# Shaping a Nanobody Against a DUF4313 Protein

Our target was a DUF4313 domain-containing protein from the Terrabacteria group. The site on it ran across several strands, their neighboring loops and a short stretch of helix.

The target had this sequence: MKESIGNFKGDNLYLTVASYQNNKRIYVGVDTEEESYADLTINLTDLMIPDEDYIFVNGDMTRDLRNFLEEKGIISESIETYQYNMGKYDMVQVDFDLLKQYDPDGFKDFKETKSKDMEI

The binder, a nanobody, started from this one: QVQLQESGGGLVQPGGSLRLSCAASGSISSFRIVGWYRQDPGKGRELVALIMTKGRTTYAGSVKGRFTISRDNAKNTVYLEMSSLKPEDTAVYYCNAIRLGSGSLIEEFWGQGTQVTVSS

Predicted complex (target, then binder):
Amino acid sequence: MKESIGNFKGDNLYLTVASYQNNKRIYVGVDTEEESYADLTINLTDLMIPDEDYIFVNGDMTRDLRNFLEEKGIISESIETYQYNMGKYDMVQVDFDLLKQYDPDGFKDFKETKSKDMEI
Amino acid sequence: QVQLQESGGGLVQPGGSLRLSCAASGSISSFRIVGWYRQDPGKGRELVALIMTKGRTTYAGSVKGRFTISRDNAKNTVYLEMSSLKPEDTAVYYCNAIRLGSGSLIEEFWGQGTQVTVSS
Repeated sequence: MKESIGNFKGDNLYLTVASYQNNKRIYVGVDTEEESYADLTINLTDLMIPDEDYIFVNGDMTRDLRNFLEEKGIISESIETYQYNMGKYDMVQVDFDLLKQYDPDGFKDFKETKSKDMEI
Repeated sequence: QVQLQESGGGLVQPGGSLRLSCAASGSISSFRIVGWYRQDPGKGRELVALIMTKGRTTYAGSVKGRFTISRDNAKNTVYLEMSSLKPEDTAVYYCNAIRLGSGSLIEEFWGQGTQVTVSS
């Protein structure tokens, strides 16, 4: 059973860590005990990232949920804002130690996927 | 390979209504999140609405109260009912879905888009 990242508006929230199939970038989602709640990441495949722990924040993240994740240290404040298809997307850094804490199996799979990708 | 196909777009007068459909070539019961996004020429993609596996919905503030997202798992289709349409709702509307596969791999699918034009 995964550890909860805390209670947000009456729901205990959990993280799901995975890899986007097409480019192996990290996916992070936010769930309740029963269902998906929001996607933290969005896969802007045409934009470069400095390292594997940088992500673009999904538009379905409400300000208060984003603040909650920042207060927990799961994501940083905005590092840079990028224009993509005339939209604006914040880049933030995720804390890999916390991702491993909150979803150890998903994080392990992410790291194994990265290892296999580099072998090719 | 799942494909998403939007339909139901068209030209409508202000105050009018449209129903968009997003038909999947496979079962949508496996999708964690299905959403509608829209994009004006020269602007970025903007979230419109999301629906989760168990029916929880989220709406952009600009469409709340006017748009309704729903899913029909038997027909493998997600709908966007749009009412009280305004010229600013003019955009290409895209269906998006994600699925968590084995090995913690996220598959992400986008439709080709359907044009909605609120008359001008």

All the structures and binding effects here were predicted by computation, and none should be taken as an experimental result. I numbered each chain sequentially, without an antibody numbering scheme. A script made each design by introducing replacements into the best sequence so far, which I'll call the parent sequence.

## 1. Ile98Leu

We began with Ile98Leu in the binder's third binding loop, CDR3, and it was expected to leave affinity about the same. Both isomers rested against the target's Tyr27, so the hydrophobic contact survived the change in branching. Binder Leu50 lost touch with target Asp60, at no evident cost. The starting design remained the parent sequence.

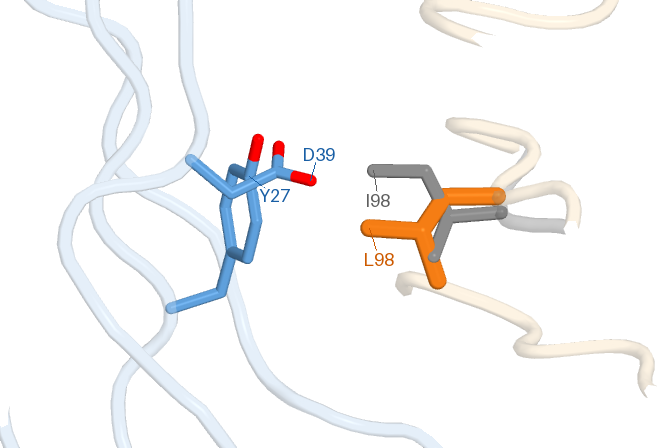
Binder Ile98Leu beside target Tyr27 and Asp39, with the old side chain in gray, the new one in orange and target residues in blue. These views use one predicted model apiece and draw its polar contacts as dashes; the text follows the consensus of the predictions, so the two can differ.

## 2. Gly103His

Gly103His, also in CDR3, was computed to be unfavorable. The glycine had only grazed target Asp109 and Thr113, and the much larger histidine merely brushed Asp109. Binder Ser62 gained contact with target Met86, but binder Leu47 and Leu50 came away from target Asp60, and binder Met52 from target Ser36. The added bulk may have shifted how the nanobody sat, and the replacement was dropped.

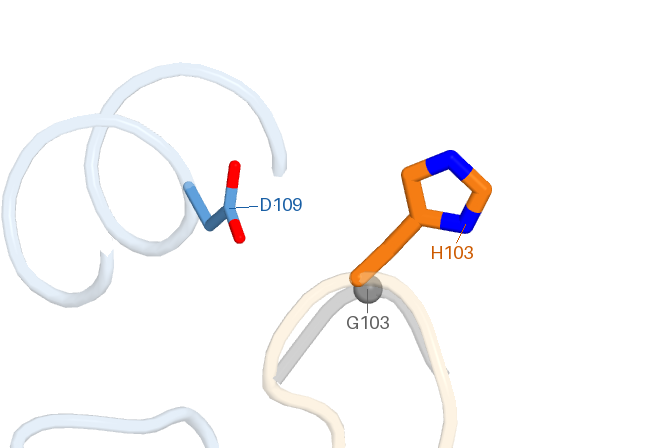
Binder Gly103His next to target Asp109.

## 3. Arg32His and Arg56Val

This design paired Arg32His in CDR1 with Arg56Val in CDR2, and it was expected to reduce affinity sharply. In the parent sequence, Arg32 formed a salt bridge with target Asp31 and a hydrogen bond with Ser36, while Arg56 bridged to target Glu35 and lay against Tyr37. The new binder could not be placed reliably, so its contacts were unknown. Removing two positive charges from an acidic surface was a plausible cause. Neither replacement was kept.

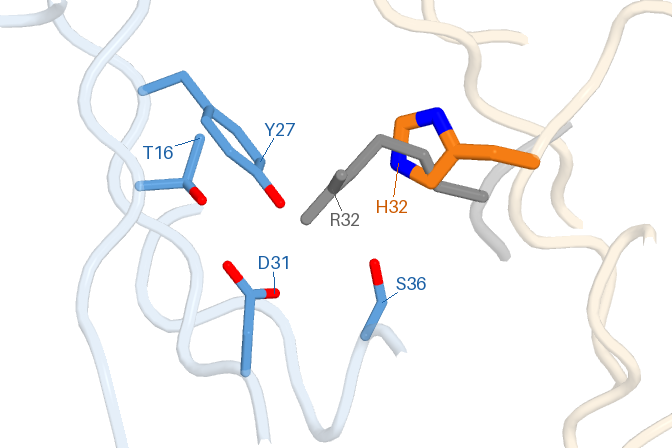
Binder Arg32His among target Thr16, Tyr27, Asp31 and Ser36.

## 4. Lys54Gly and Ser104Leu

Next came Lys54Gly in CDR2 with Ser104Leu in CDR3, a combination computed to be highly unfavorable. Lys54 had leaned on target Glu35 and hydrogen-bonded to it through its backbone. Ser104 had nestled against target Ala18 and Asp109, with a hydrogen bond to Asp109 and a backbone pairing with Ser19. No trustworthy arrangement of the complex emerged, so I could not say which contacts failed or which replacement mattered. The parent sequence stood.

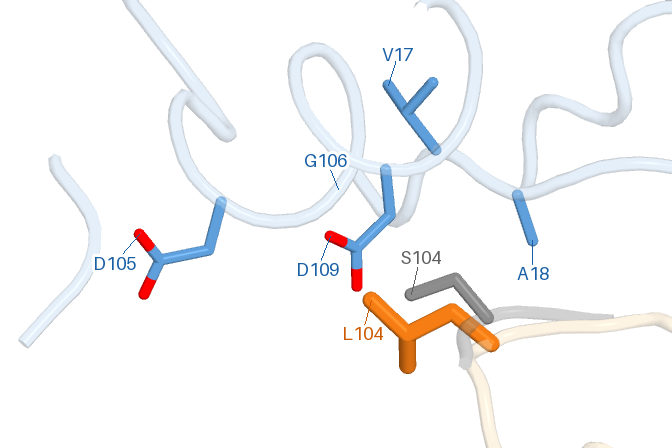
Binder Ser104Leu with target Val17, Ala18, Asp105, Gly106 and Asp109.

## 5. Ile33Ser

Ile33Ser, in CDR1, was expected to enhance affinity greatly. The isoleucine had sat against target Ser36 and Ala38, whereas the serine made a hydrogen bond to target Asp39. Next door, binder Arg32 gained a salt bridge to the same aspartate. My reading was that a small hydroxyl suited this acidic spot and left the arginine room to reach it.

The framework adjusted too. Binder Glu46 gained a hydrogen bond to the backbone of target Gly87, and the backbone of binder Leu47 gained one to target Tyr89, although binder Leu47 and Leu50 left target Asp60. This design became the parent sequence.

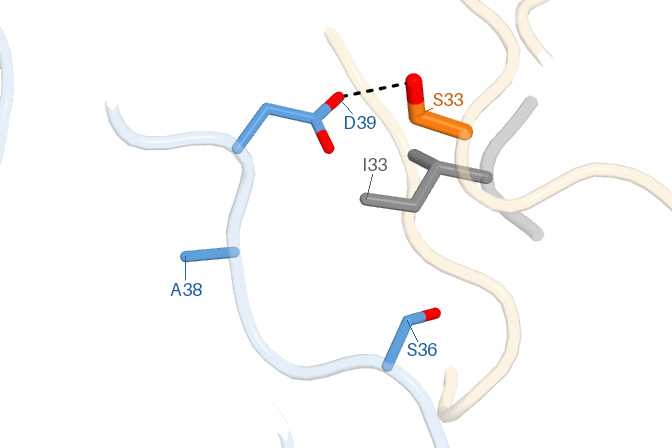
Binder Ile33Ser near target Ser36, Ala38 and Asp39.

## 6. Ile98Leu

Ile98Leu came up again, now alongside binder Ser33, and this time it was computed to be unfavorable. Where isoleucine had pressed against target Tyr27, leucine only skimmed that ring and Asp39. Binder Arg56 also lost a hydrogen bond to target Tyr37, and binder Ile106 lost its packing against target Ser19. A replacement tolerated in one background thus carried a cost in another, and isoleucine stayed.

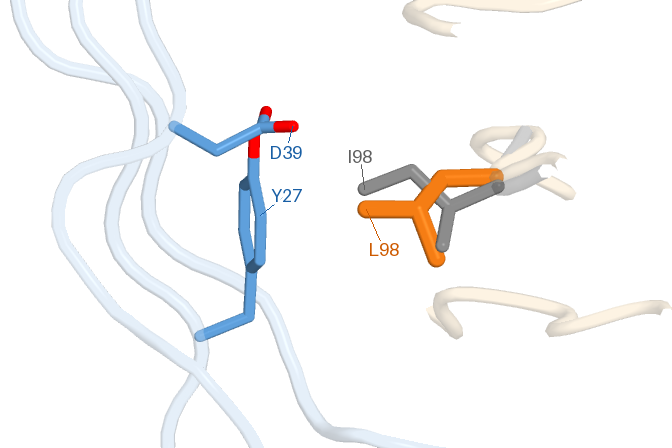
Binder Ile98Leu alongside target Tyr27 and Asp39.

## 7. Leu105Glu and Ile106Leu

Together, the CDR3 replacements Leu105Glu and Ile106Leu were expected to reduce affinity. Leu105 had made little contact, and the glutamate gained packing against target Gln21 and a salt bridge with Lys24. Leu106 kept the backbone hydrogen bonds to target Ser19 and Gln21 and still met Tyr20 and Tyr27, but it lacked the isoleucine's fit against Ala18 and Ser19. That loss may have outweighed the new salt bridge, though the two effects were not separated. Both replacements were discarded.

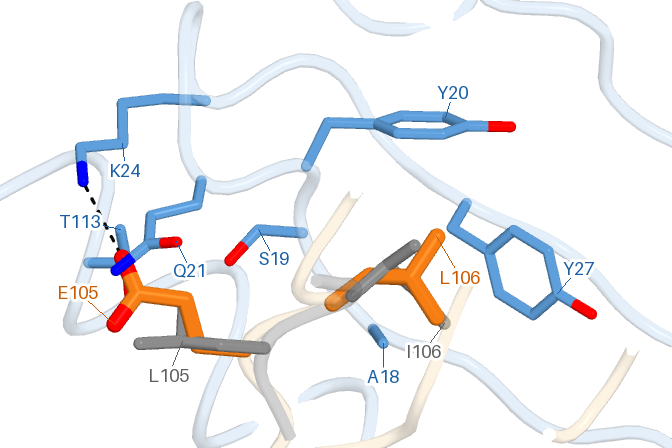
Binder Leu105Glu and Ile106Leu with target Ala18, Ser19, Tyr20, Gln21, Lys24, Tyr27 and Thr113.

## 8. Arg32Glu and Thr53Ser

With Arg32Glu in CDR1 and Thr53Ser in CDR2, the design was computed to be strongly unfavorable. Arg32 had bridged target Asp31 and Asp39, hydrogen-bonded to Tyr27 and lain against Ser36, which binder Thr53 just brushed. Neither new residue held a stable contact, and binder Arg56 lost its hydrogen bond to target Tyr37. Repulsion between the glutamate and the aspartates seemed likely, although this pair could not establish it. The parent sequence was retained.

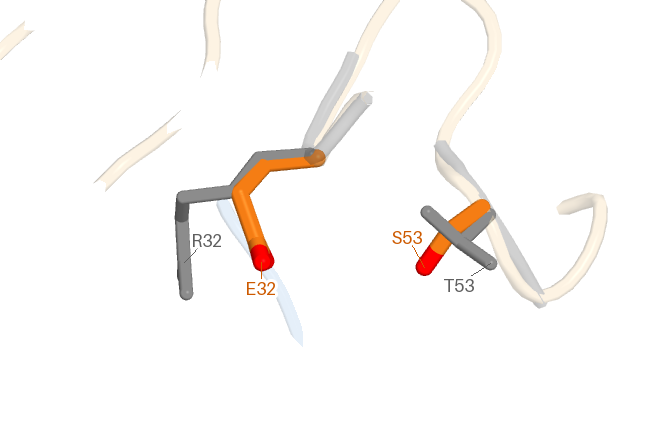
Binder Arg32Glu and Thr53Ser, with the old binder laid onto the new pose and no target residue near enough to draw.

## 9. Ser104Leu

On its own, Ser104Leu was expected to reduce affinity substantially. The leucine preserved the backbone pairing with target Ser19 and still touched Asp109, but it gave up the hydrogen bond to that aspartate and the packing against Ala18. A hydrocarbon was probably a poor substitute for a hydroxyl beside a carboxylate, and the serine stayed.

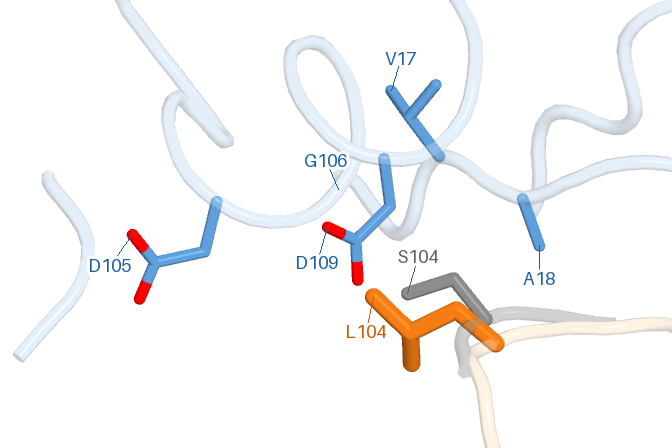
Binder Ser104Leu amid target Val17, Ala18, Asp105, Gly106 and Asp109.

## 10. Arg32Val and Leu100Ser

Arg32Val in CDR1 and Leu100Ser in CDR3 were jointly computed to be very unfavorable. Short and uncharged, the valine made none of the arginine's salt bridges and scarcely reached target Tyr27, Ser36 and Asp39. The serine lost the leucine's faint contact with target Thr16 and Ala18, and binder Ile98 came off target Tyr27. Either replacement could have contributed, and neither went forward.

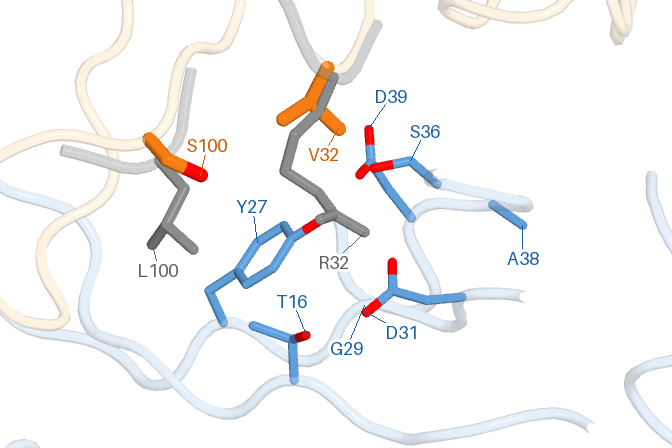
Binder Arg32Val and Leu100Ser with target residues including Thr16, Tyr27, Asp31, Ser36 and Asp39.

## 11. Ser104Trp

What about Ser104Trp? It was expected to reduce affinity. The tryptophan kept the backbone bond to target Ser19 and spread across Ala18, Asp105, Gly106 and Asp109, yet it made no hydrogen bond to Asp109. Since it fared less badly than the smaller leucine, size alone was not the explanation. I inferred that both missed the hydrogen bond and that the broad ring partly compensated. Serine was kept.

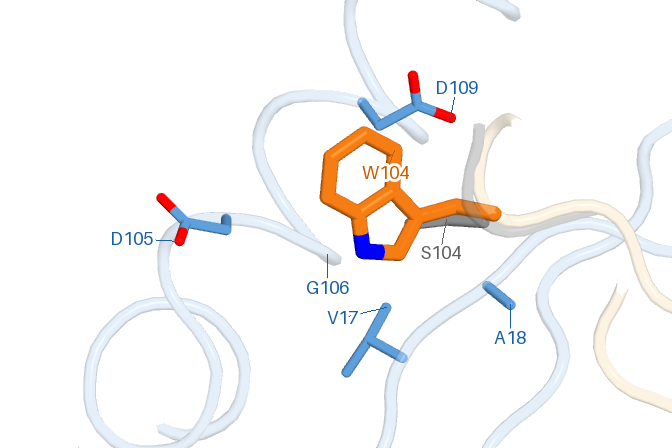
Binder Ser104Trp beside target Val17, Ala18, Asp105, Gly106 and Asp109.

## 12. Met52Ile

In CDR2, Met52Ile was computed to be unfavorable. Methionine had stretched along target Ser36, Tyr37, Ala38 and Asp39, while isoleucine reached only Ser36. Binder Thr58 picked up target Asp60, but binder Arg32 lost its packing against target Ser36 and its bridge to Asp39, and binder Arg56 lost its hydrogen bond to target Tyr37. A long, flexible chain apparently followed this surface better than a branched one, so methionine remained.

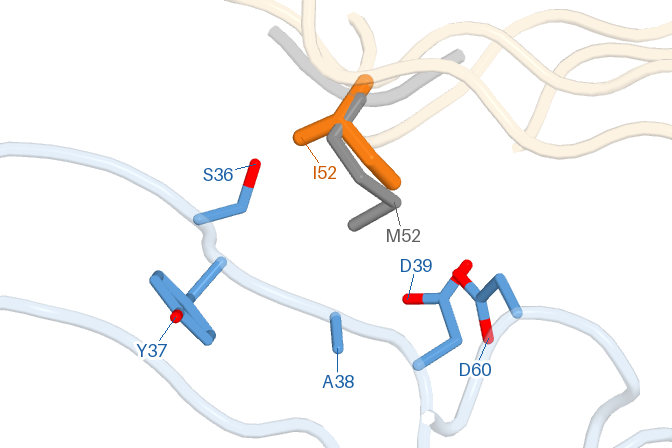
Binder Met52Ile with target Ser36, Tyr37, Ala38, Asp39 and Asp60.

## 13. Arg32Met

The single replacement Arg32Met was expected to reduce affinity. Methionine still lay against target Tyr27, but it lost the hydrogen bond there, the contact with Ser36 and the salt bridges to Asp31 and Asp39. This design isolated the position, and it suggested that a long side chain was not enough without the charged tip. The parent sequence kept its arginine.

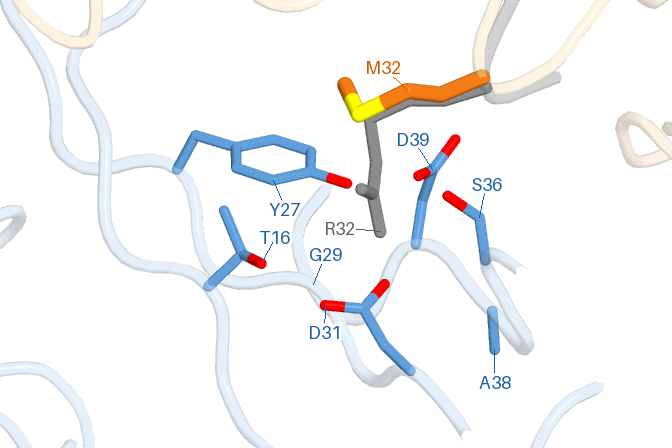
Binder Arg32Met among target residues including Tyr27, Asp31, Ser36 and Asp39.

## 14. Ser33Thr and Glu107Ile

Combining Ser33Thr in CDR1 with Glu107Ile in CDR3 was computed to be markedly unfavorable. Despite its hydroxyl, threonine did not keep the hydrogen bond to target Asp39. Binder Arg32 lost its bridge to that aspartate, and binder Arg56 its bond to target Tyr37. Binder position 107 only grazed target Gln21 before and after. The extra methyl may have crowded the polar contacts, but I could not exclude an effect of the lost charge. Both replacements were set aside.

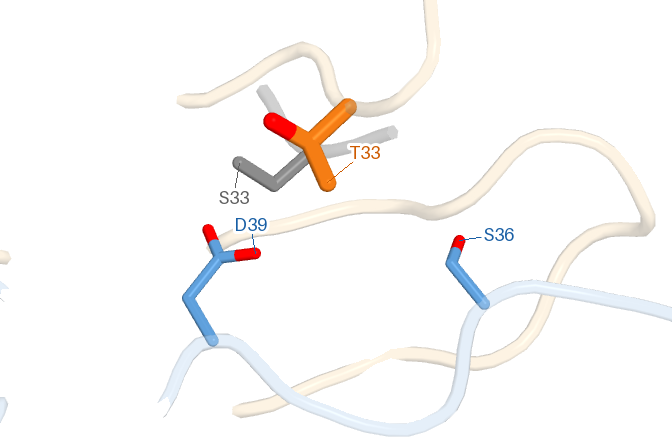
Binder Ser33Thr near target Ser36 and Asp39.

## 15. Thr58Ala and Gly101Leu

Thr58Ala in CDR2 came with Gly101Leu in CDR3, and the pair was expected to enhance affinity considerably. Threonine had hardly reached target Asn58, whereas alanine settled against Met61, a suitable nonpolar partner for its methyl group. The glycine had held no lasting contact, and the leucine only brushed target Gln21. Binder Glu46 traded a hydrogen bond to the backbone of target Met86 for one to Asn85. These modest changes did not fully explain so large a gain, and neither replacement could take sole credit. Both entered the parent sequence.

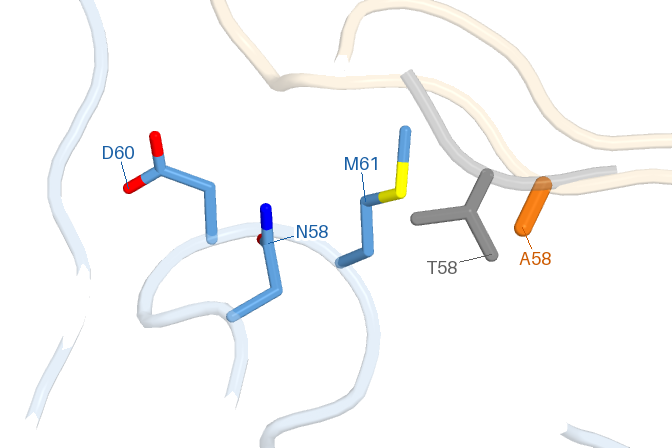
Binder Thr58Ala beside target Asn58, Asp60 and Met61.

## 16. Tyr59Val

Tyr59Val, in CDR2, was computed to be roughly neutral. Tyrosine and valine each made only glancing contact with target Met61, so the ring probably contributed little to the interface. The parent sequence was left unchanged.

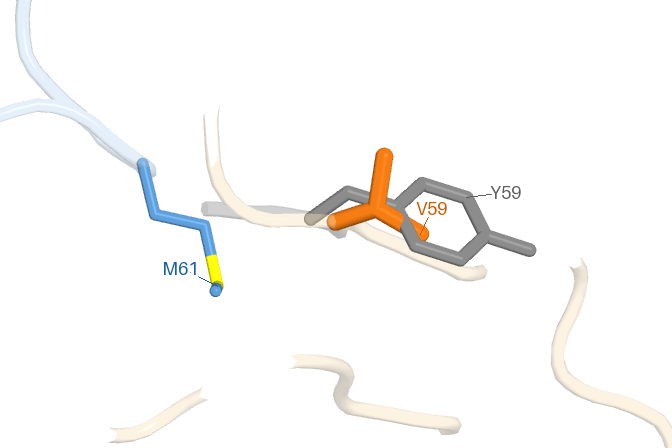
Binder Tyr59Val next to target Met61.

## What the predictions favored

The best design overall was design 15, which carried Ile33Ser, Thr58Ala and Gly101Leu. Its interface was predicted with confidence, and it was computed to be far more favorable than the start.

Its sequence was: QVQLQESGGGLVQPGGSLRLSCAASGSISSFRSVGWYRQDPGKGRELVALIMTKGRTAYAGSVKGRFTISRDNAKNTVYLEMSSLKPEDTAVYYCNAIRLLSGSLIEEFWGQGTQVTVSS

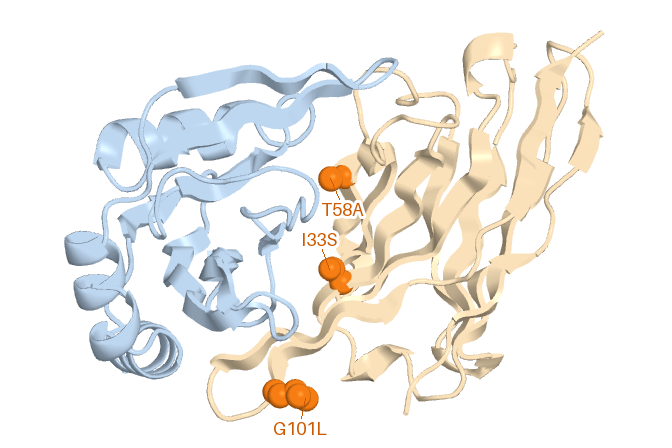
The whole final complex, with the target in pale blue, the binder in pale orange and the side chains changed by Ile33Ser, Thr58Ala and Gly101Leu as orange spheres.

So what did this target want? At its acidic Asp31 and Asp39, the predictions favored an arginine at binder position 32 with a small serine beside it at 33. Nearby, they favored a flexible methionine at binder position 52, lying along target Ser36 to Ala38.

In CDR3, the modelled interface rested on backbone pairing with target Ser19 and Gln21, a serine at binder position 104 to bond with target Asp109, and isoleucines at binder positions 98 and 106 against target Tyr27. Alanine at binder position 58 and leucine at 101 were favored as a pair. The framework took part as well, with binder Arg45, Glu46 and Leu47 hydrogen-bonding to the target stretch from Asn85 to Tyr89.

The predictions argued against removing the positive charge at binder position 32, putting branched isoleucine at 52, or trading the hydroxyl at 104 for hydrophobic bulk. They also called for care with conservative swaps: leucine at 98 was unfavorable once Ser33 was present, and threonine at 33 and leucine at 106 each appeared in an unfavorable pair.